The target was the copper chaperone PCu(A)C from Actinomycetes, or possibly one domain of it.

Target sequence: MNLTRRTSTLLAALSVTGLVLTGCSSNQPAAAAKESDSVVVREQWVKAADSGMTAAFAELQNTGDSDVHVVGASSPASSRIELHEMATGADGAMVMRPKEGGFVIPAGGTHVLAAGDDHLMLMDVTSPLTPGADAEFTLEFEDASSTTFTAQVRDFSGAQENYEPGTMDMDGSPTPAPAHGG

Starting minibinder sequence: MKLKRFNVQILLRLKNGDFAYFEFEVEVSKKVMKELYKNVEKDLKKEGLPDEGITVSENYVLPDFNKAPKVTEEEARKMIKLLKKLEEEAEKLR

All structures and outcomes described here were computed, and none was confirmed by experiment.

The first variant, K84Y, altered a lysine in the binder's second helix that hydrogen-bonded to the backbone of target Asp91. Computed binding went down, and the starting design remained the parent sequence. Tyr84 kept the hydrogen bond, but the binder shifted, suggesting that a flexible, positive side chain suited this acidic loop better than a bulky ring.

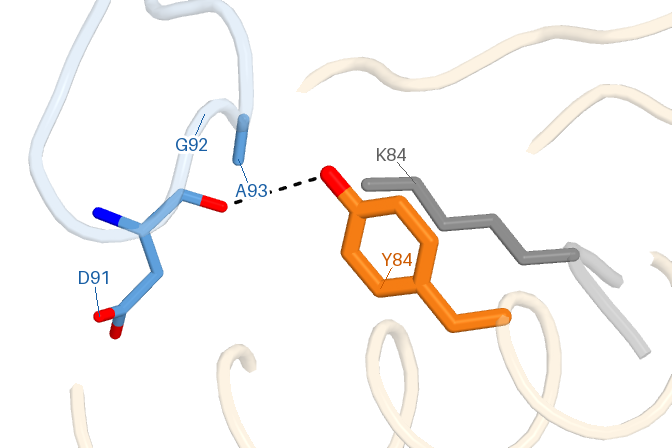
K84Y beside target Asp91, Gly92 and Ala93, with the old side chain in gray, the new one in orange and target residues in blue. Dashes in these pictures mark polar contacts in a single prediction; the text follows the consensus of the predictions, so the two can differ.

D18I and L62Y were tried together. Asp18, in the binder's second strand, lay against target Val95 and Arg97, while the binder's loop residue Leu62 contacted target Trp45, Lys47 and Ala115 and hydrogen-bonded to that lysine through its backbone. The pair was predicted to bind worse and was dropped. In the shifted complex, Ile18 reached only target Arg97, Tyr62 lost target Trp45 and the hydrogen bond, and binder Arg13 left target Met53. Tyrosine may have been too large for the leucine's site, although neither mutation was tested alone.

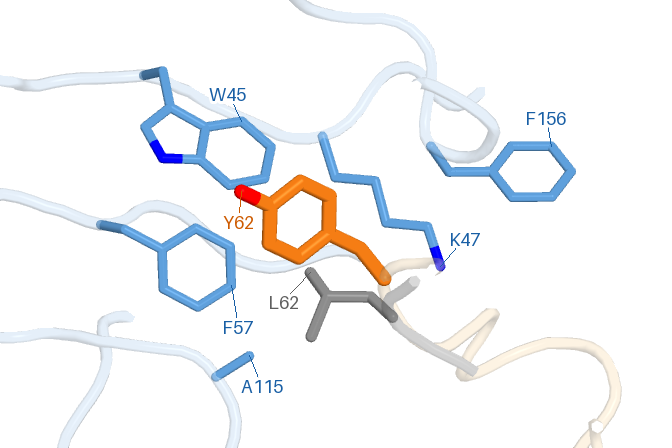
L62Y with target Trp45, Lys47, Phe57, Ala115 and Phe156.

F22M replaced a second-strand phenylalanine that only grazed target Gly92 and Ala93. Computed binding went up, and this variant became the parent sequence. Met22 merely brushed target Ala93, so the contacts did not explain the gain. A flexible side chain may simply have been easier to accommodate at the edge of the interface.

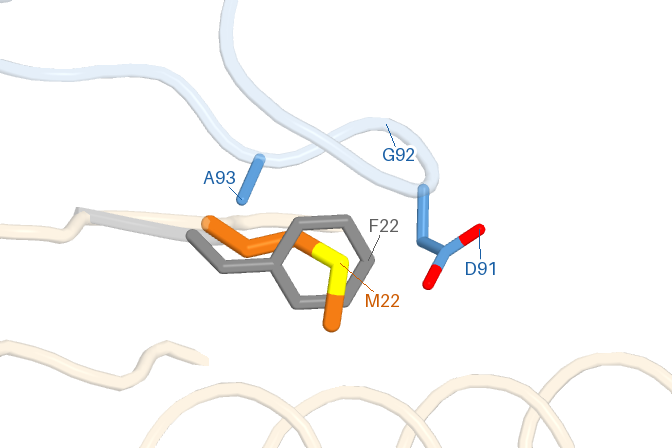
F22M beside target Asp91, Gly92 and Ala93.

The next variant combined M22Y, at that marginal contact with target Ala93, with V56L, at a third-strand valine resting on target Met168. Computed binding was essentially unchanged, and neither mutation was kept. Tyr22 remained peripheral, while the binder moved so that Leu56 met target Met170 and formed a backbone hydrogen bond with it. Exchanging one methionine partner for another may have been an even trade.

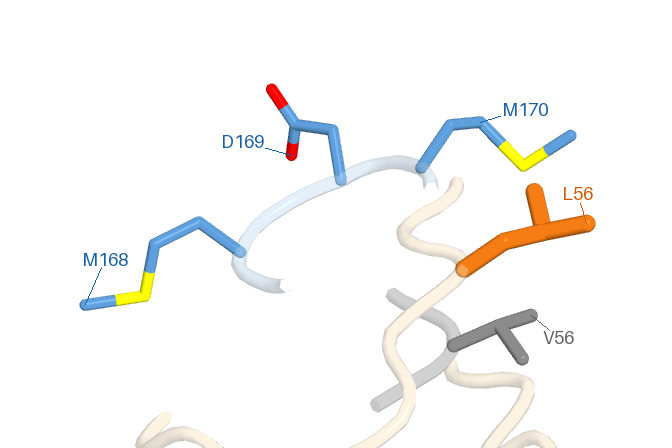
V56L with target Met168, Asp169 and Met170.

M22Y was then paired with N66S. Whereas binder Met22 scarcely reached the target, the binder's loop residue Asn66 lay against target Gly52 and hydrogen-bonded to the backbone of target Met53. This variant was predicted to bind far worse and was discarded. It could not be placed on the target with confidence, leaving its contacts unknown. Because M22Y had been tolerated alongside V56L, N66S was the likelier cause, perhaps because serine was too short to reach the target backbone.

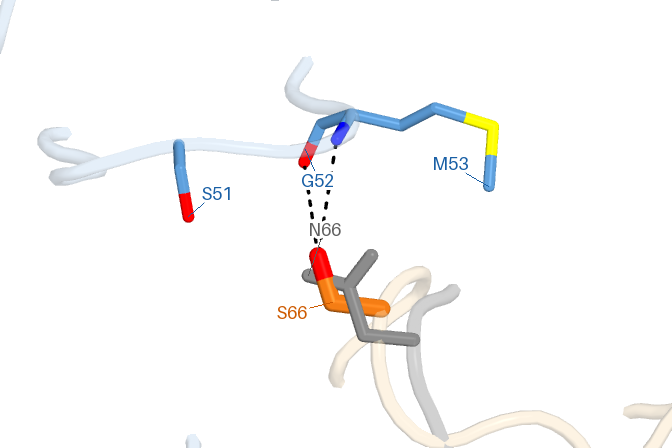
N66S with target Ser51, Gly52 and Met53.

M33L changed a first-helix methionine that touched target Met168, and the accompanying E52Y changed a loop glutamate with no stable target contact. The variant was predicted to bind about as well as the parent sequence, which was retained. The binder shifted, and neither new side chain engaged the target consistently, suggesting that the methionine contact was dispensable in this setting.

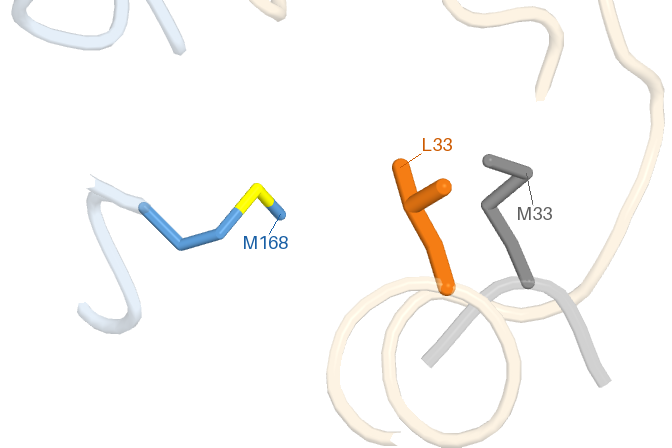
M33L with target Met168.

In another variant, A20F enlarged a second-strand alanine that lightly touched target Met94, while D51N neutralized a loop aspartate lacking a regular target partner. Computed binding stayed about level, and both were set aside. Phe20 lay against target Val95 in a repositioned complex, and Asn51 remained unengaged. The added hydrophobic contact brought no evident net benefit.

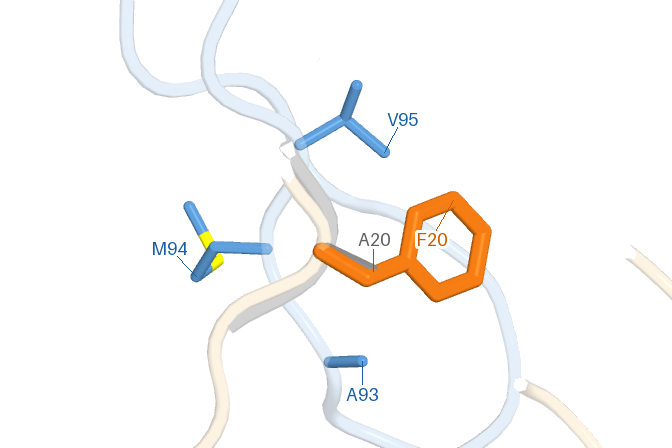
A20F with target Ala93, Met94 and Val95, the old binder being superimposed on the new pose.

Y60F and I80V came next. In the parent sequence, the loop residue Tyr60 had no persistent target contact, and Ile80 in the second helix touched target Ala93. Computed binding went down, so the pair was rejected. Phe60 reached target Ala115 and Phe156, Val80 stayed on target Ala93, and the binder moved. These contacts did not account for the decline, which could not be assigned to either mutation.

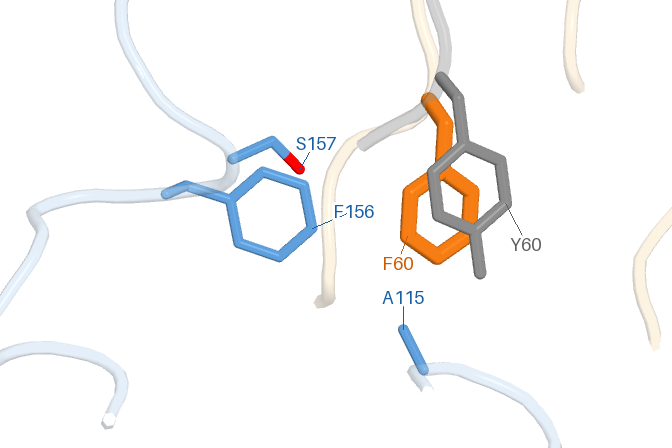
Y60F with target Ala115, Phe156 and Ser157.

A20F was tried again at the alanine bordering target Met94, now with E52A at the binder's unengaged loop glutamate. There was little change in computed binding, and the parent sequence stood. As the binder shifted, Phe20 again met target Val95, and binder Lys84 settled against target Asp91. With either companion mutation, a ring at position 20 had added contact without a predicted advantage.

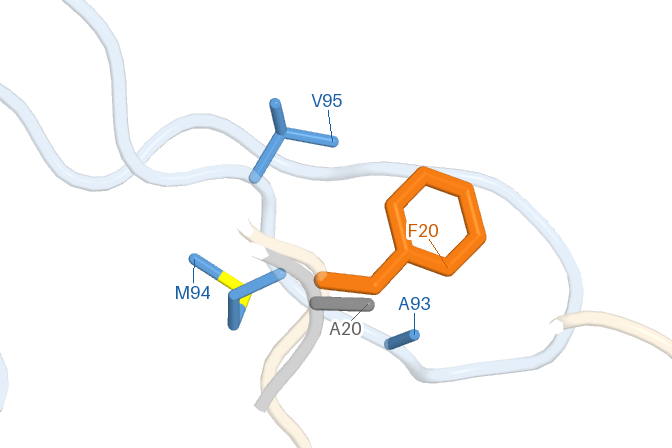
A20F beside target Ala93, Met94 and Val95.

Y21L was introduced with E41K. Binder Tyr21, in the second strand, lay against target Met86 and Met96 and shared a backbone hydrogen bond with target Met94; binder Glu41, in the first helix, had no lasting target contact. Predicted to bind better, this variant became the parent sequence. Leu21 preserved the backbone bond and the contact with target Met96, while Lys41 formed a salt bridge with target Asp171. In the adjusted complex, binder Met33 and Lys34 met target Met170 and binder Tyr37 hydrogen-bonded to target Asp171, although binder Val56 left target Met168. The charge reversal plausibly drew this acidic target loop toward the helix while leucine still suited the methionine surface, but their contributions were not separated.

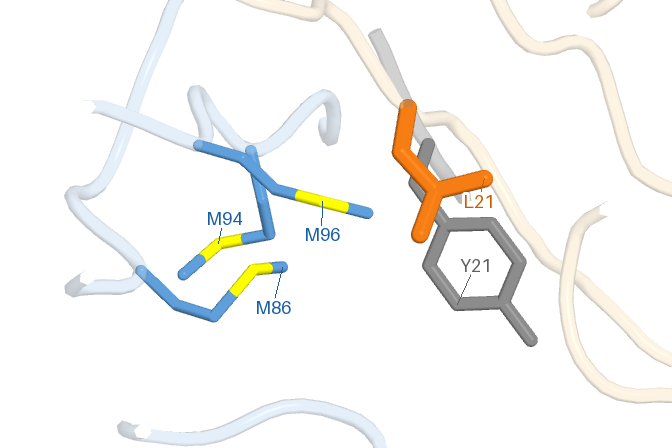
Y21L with target Met86, Met94 and Met96.

E35R reversed another charge in the first helix, at a glutamate with no consistent target partner. Computed binding hardly moved, and the mutation was not adopted. Arg35 found no partner either, and contacts of binder Met33 with target Met170 and binder Phe65 with target Thr54 lapsed. Extra positive charge on this helix was apparently not useful in itself.

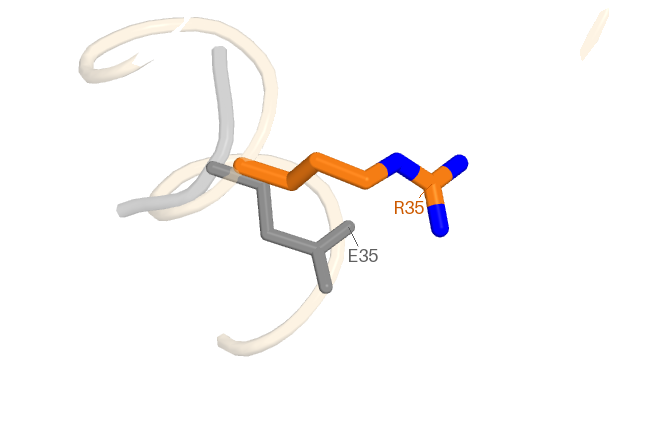
E35R on the binder, with no target residue near enough to be drawn.

A20V was combined with I80V, changing the strand alanine that skimmed target Met94 and the helix isoleucine that contacted target Ala93. Computed binding went up, and both entered the parent sequence. Val20 only lightly touched target Ala93 and Met94, Val80 contacted target Asp91 as well as Ala93, and binder Leu21 gained target Met86. Valine favors strand conformations and may have steadied the segment that paired with the target. Since I80V had been part of a poorer variant with Y60F, the gain may have depended on Val20 or on the combination.

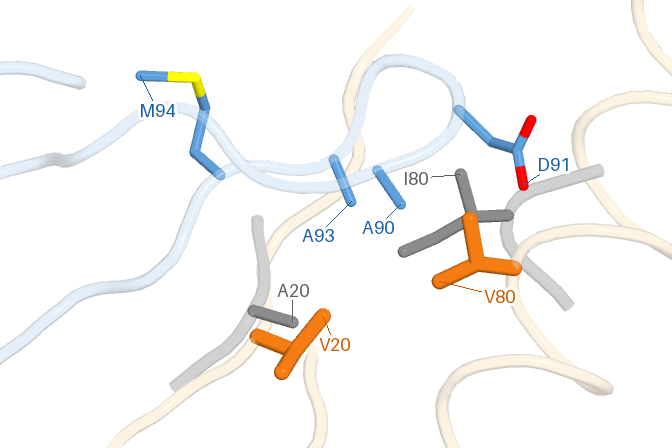
I80V and A20V with target Ala90, Asp91, Ala93 and Met94.

V28I lengthened a second-strand valine that had no sustained contact with the target. The variant was predicted to bind much as before and was not carried forward. Ile28 likewise stayed out of the interface, consistent with a conservative change at a position contributing little to it.

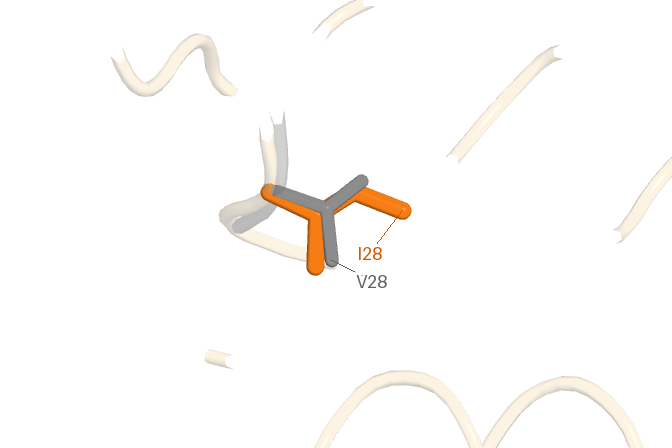
V28I with the old binder superimposed on the new pose and no target residue near enough to be drawn.

N59P and V80L were made together. The binder's loop residue Asn59 hydrogen-bonded to the backbone of target Glu164 and, through its own backbone, to that of target Gly166; binder Val80 touched target Asp91 and Ala93. Computed binding remained about the same, leaving the parent sequence in place. Pro59, which cannot donate a hydrogen bond, had no stable target contact, and Leu80 kept only target Ala93. Binder Met22 gained target Asp91, but binder Leu21, Met33 and Tyr37 lost packing against target Met86, Met170 and Asp171, respectively. Why these losses cost so little was unclear from the contacts.

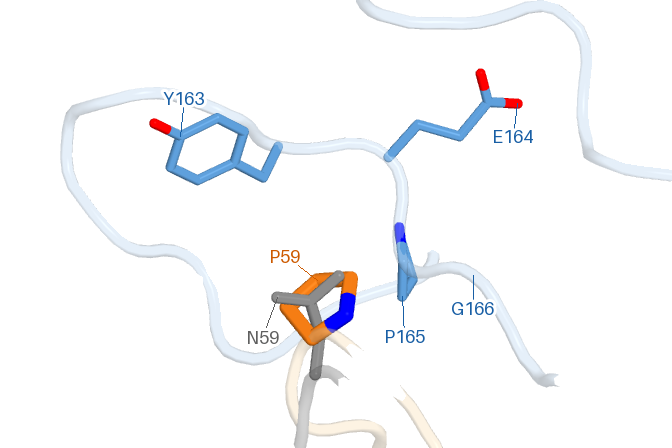
N59P with target Tyr163, Glu164, Pro165 and Gly166.

F19N and L62I both altered hydrophobic interface residues. Binder Phe19, in the second strand, sat among target Met53, Met96 and Met121 and paired with the backbone of Met96, while binder Leu62 contacted target Trp45, Lys47, Phe57 and Ala115. The variant was predicted to bind worse and was dropped. Ile62 kept the leucine's partners, and binder Asn66 gained a hydrogen bond to the backbone of target Ser51. Asn19 held on to target Met96, backbone bond included, but lost the other methionines. The likelier cause was therefore F19N, since a small polar amide is a poor substitute for a ring among nonpolar, sulfur-containing side chains.

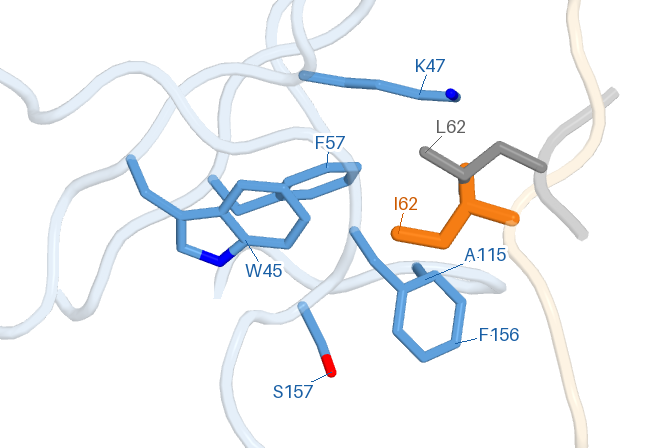
L62I with target Trp45, Lys47, Phe57, Ala115, Phe156 and Ser157.

V20A restored alanine where valine had grazed target Ala93 and Met94, and K42R changed a first-helix lysine without a steady target partner. Computed binding went down sharply, and the parent sequence was kept. Ala20 brushed only target Met94, and Arg42 remained unengaged. The binder shifted, separating its Arg13, Phe19 and Leu21 from target Met53, Met121 and Met86, respectively. This suggested that Val20 helped position its neighbors, at least with Val80 present, although an effect of K42R could not be excluded.

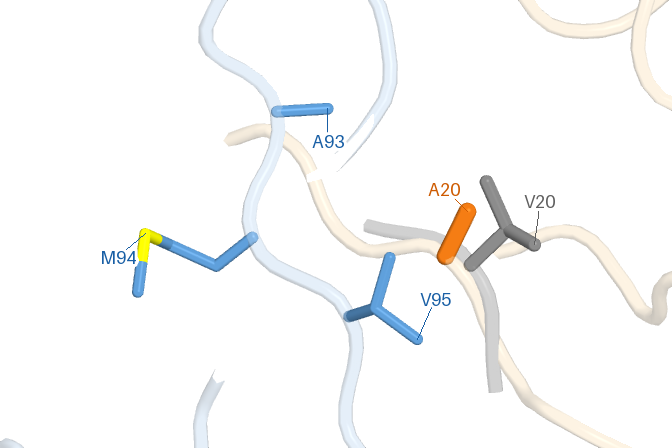
V20A with target Ala93, Met94 and Val95.

The best design overall carried A20V, Y21L, F22M, E41K and I80V. It was predicted to bind far better than the starting design, and its interface was modelled with confidence.

Final sequence: MKLKRFNVQILLRLKNGDFVLMEFEVEVSKKVMKELYKNVKKDLKKEGLPDEGITVSENYVLPDFNKAPKVTEEEARKMVKLLKKLEEEAEKLR

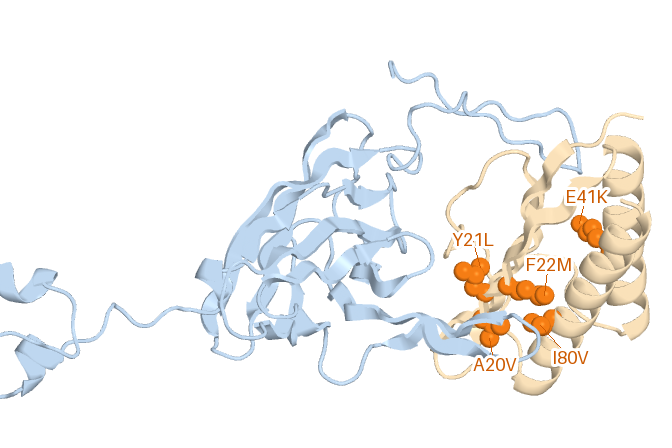
The whole final complex, with the target in pale blue, the binder in pale orange and side chains that differ from the start as orange spheres.

Taken together, the predictions favored a binder strand that paired with the backbone of target Met94 and Met96 and covered the surrounding methionines with nonpolar side chains. On the binder, this meant an aromatic Phe19 and an aliphatic Leu21, joined by Phe65 against target Met53, Ala55, Met96 and Met121. The favored supporting residues were a flexible methionine at binder position 22 and compact valines at 20 and 80. In the binder's loop, leucine at 62 suited the patch around target Trp45, and asparagine at 66 supplied a hydrogen bond to the backbone of target Met53. The first helix covered target Met168, Met170 and Asp171 in a design carrying lysine at 41, although that lysine's salt bridge was not among the final contacts.

The predictions disfavored tyrosine at binder position 84. They also argued against a small polar residue at 19, tyrosine at 62, serine at 66 and a return to alanine at 20, though each was seen only alongside another mutation. Adding aromatic contacts at the margins, or changing residues that never engaged the target, generally brought no computed gain.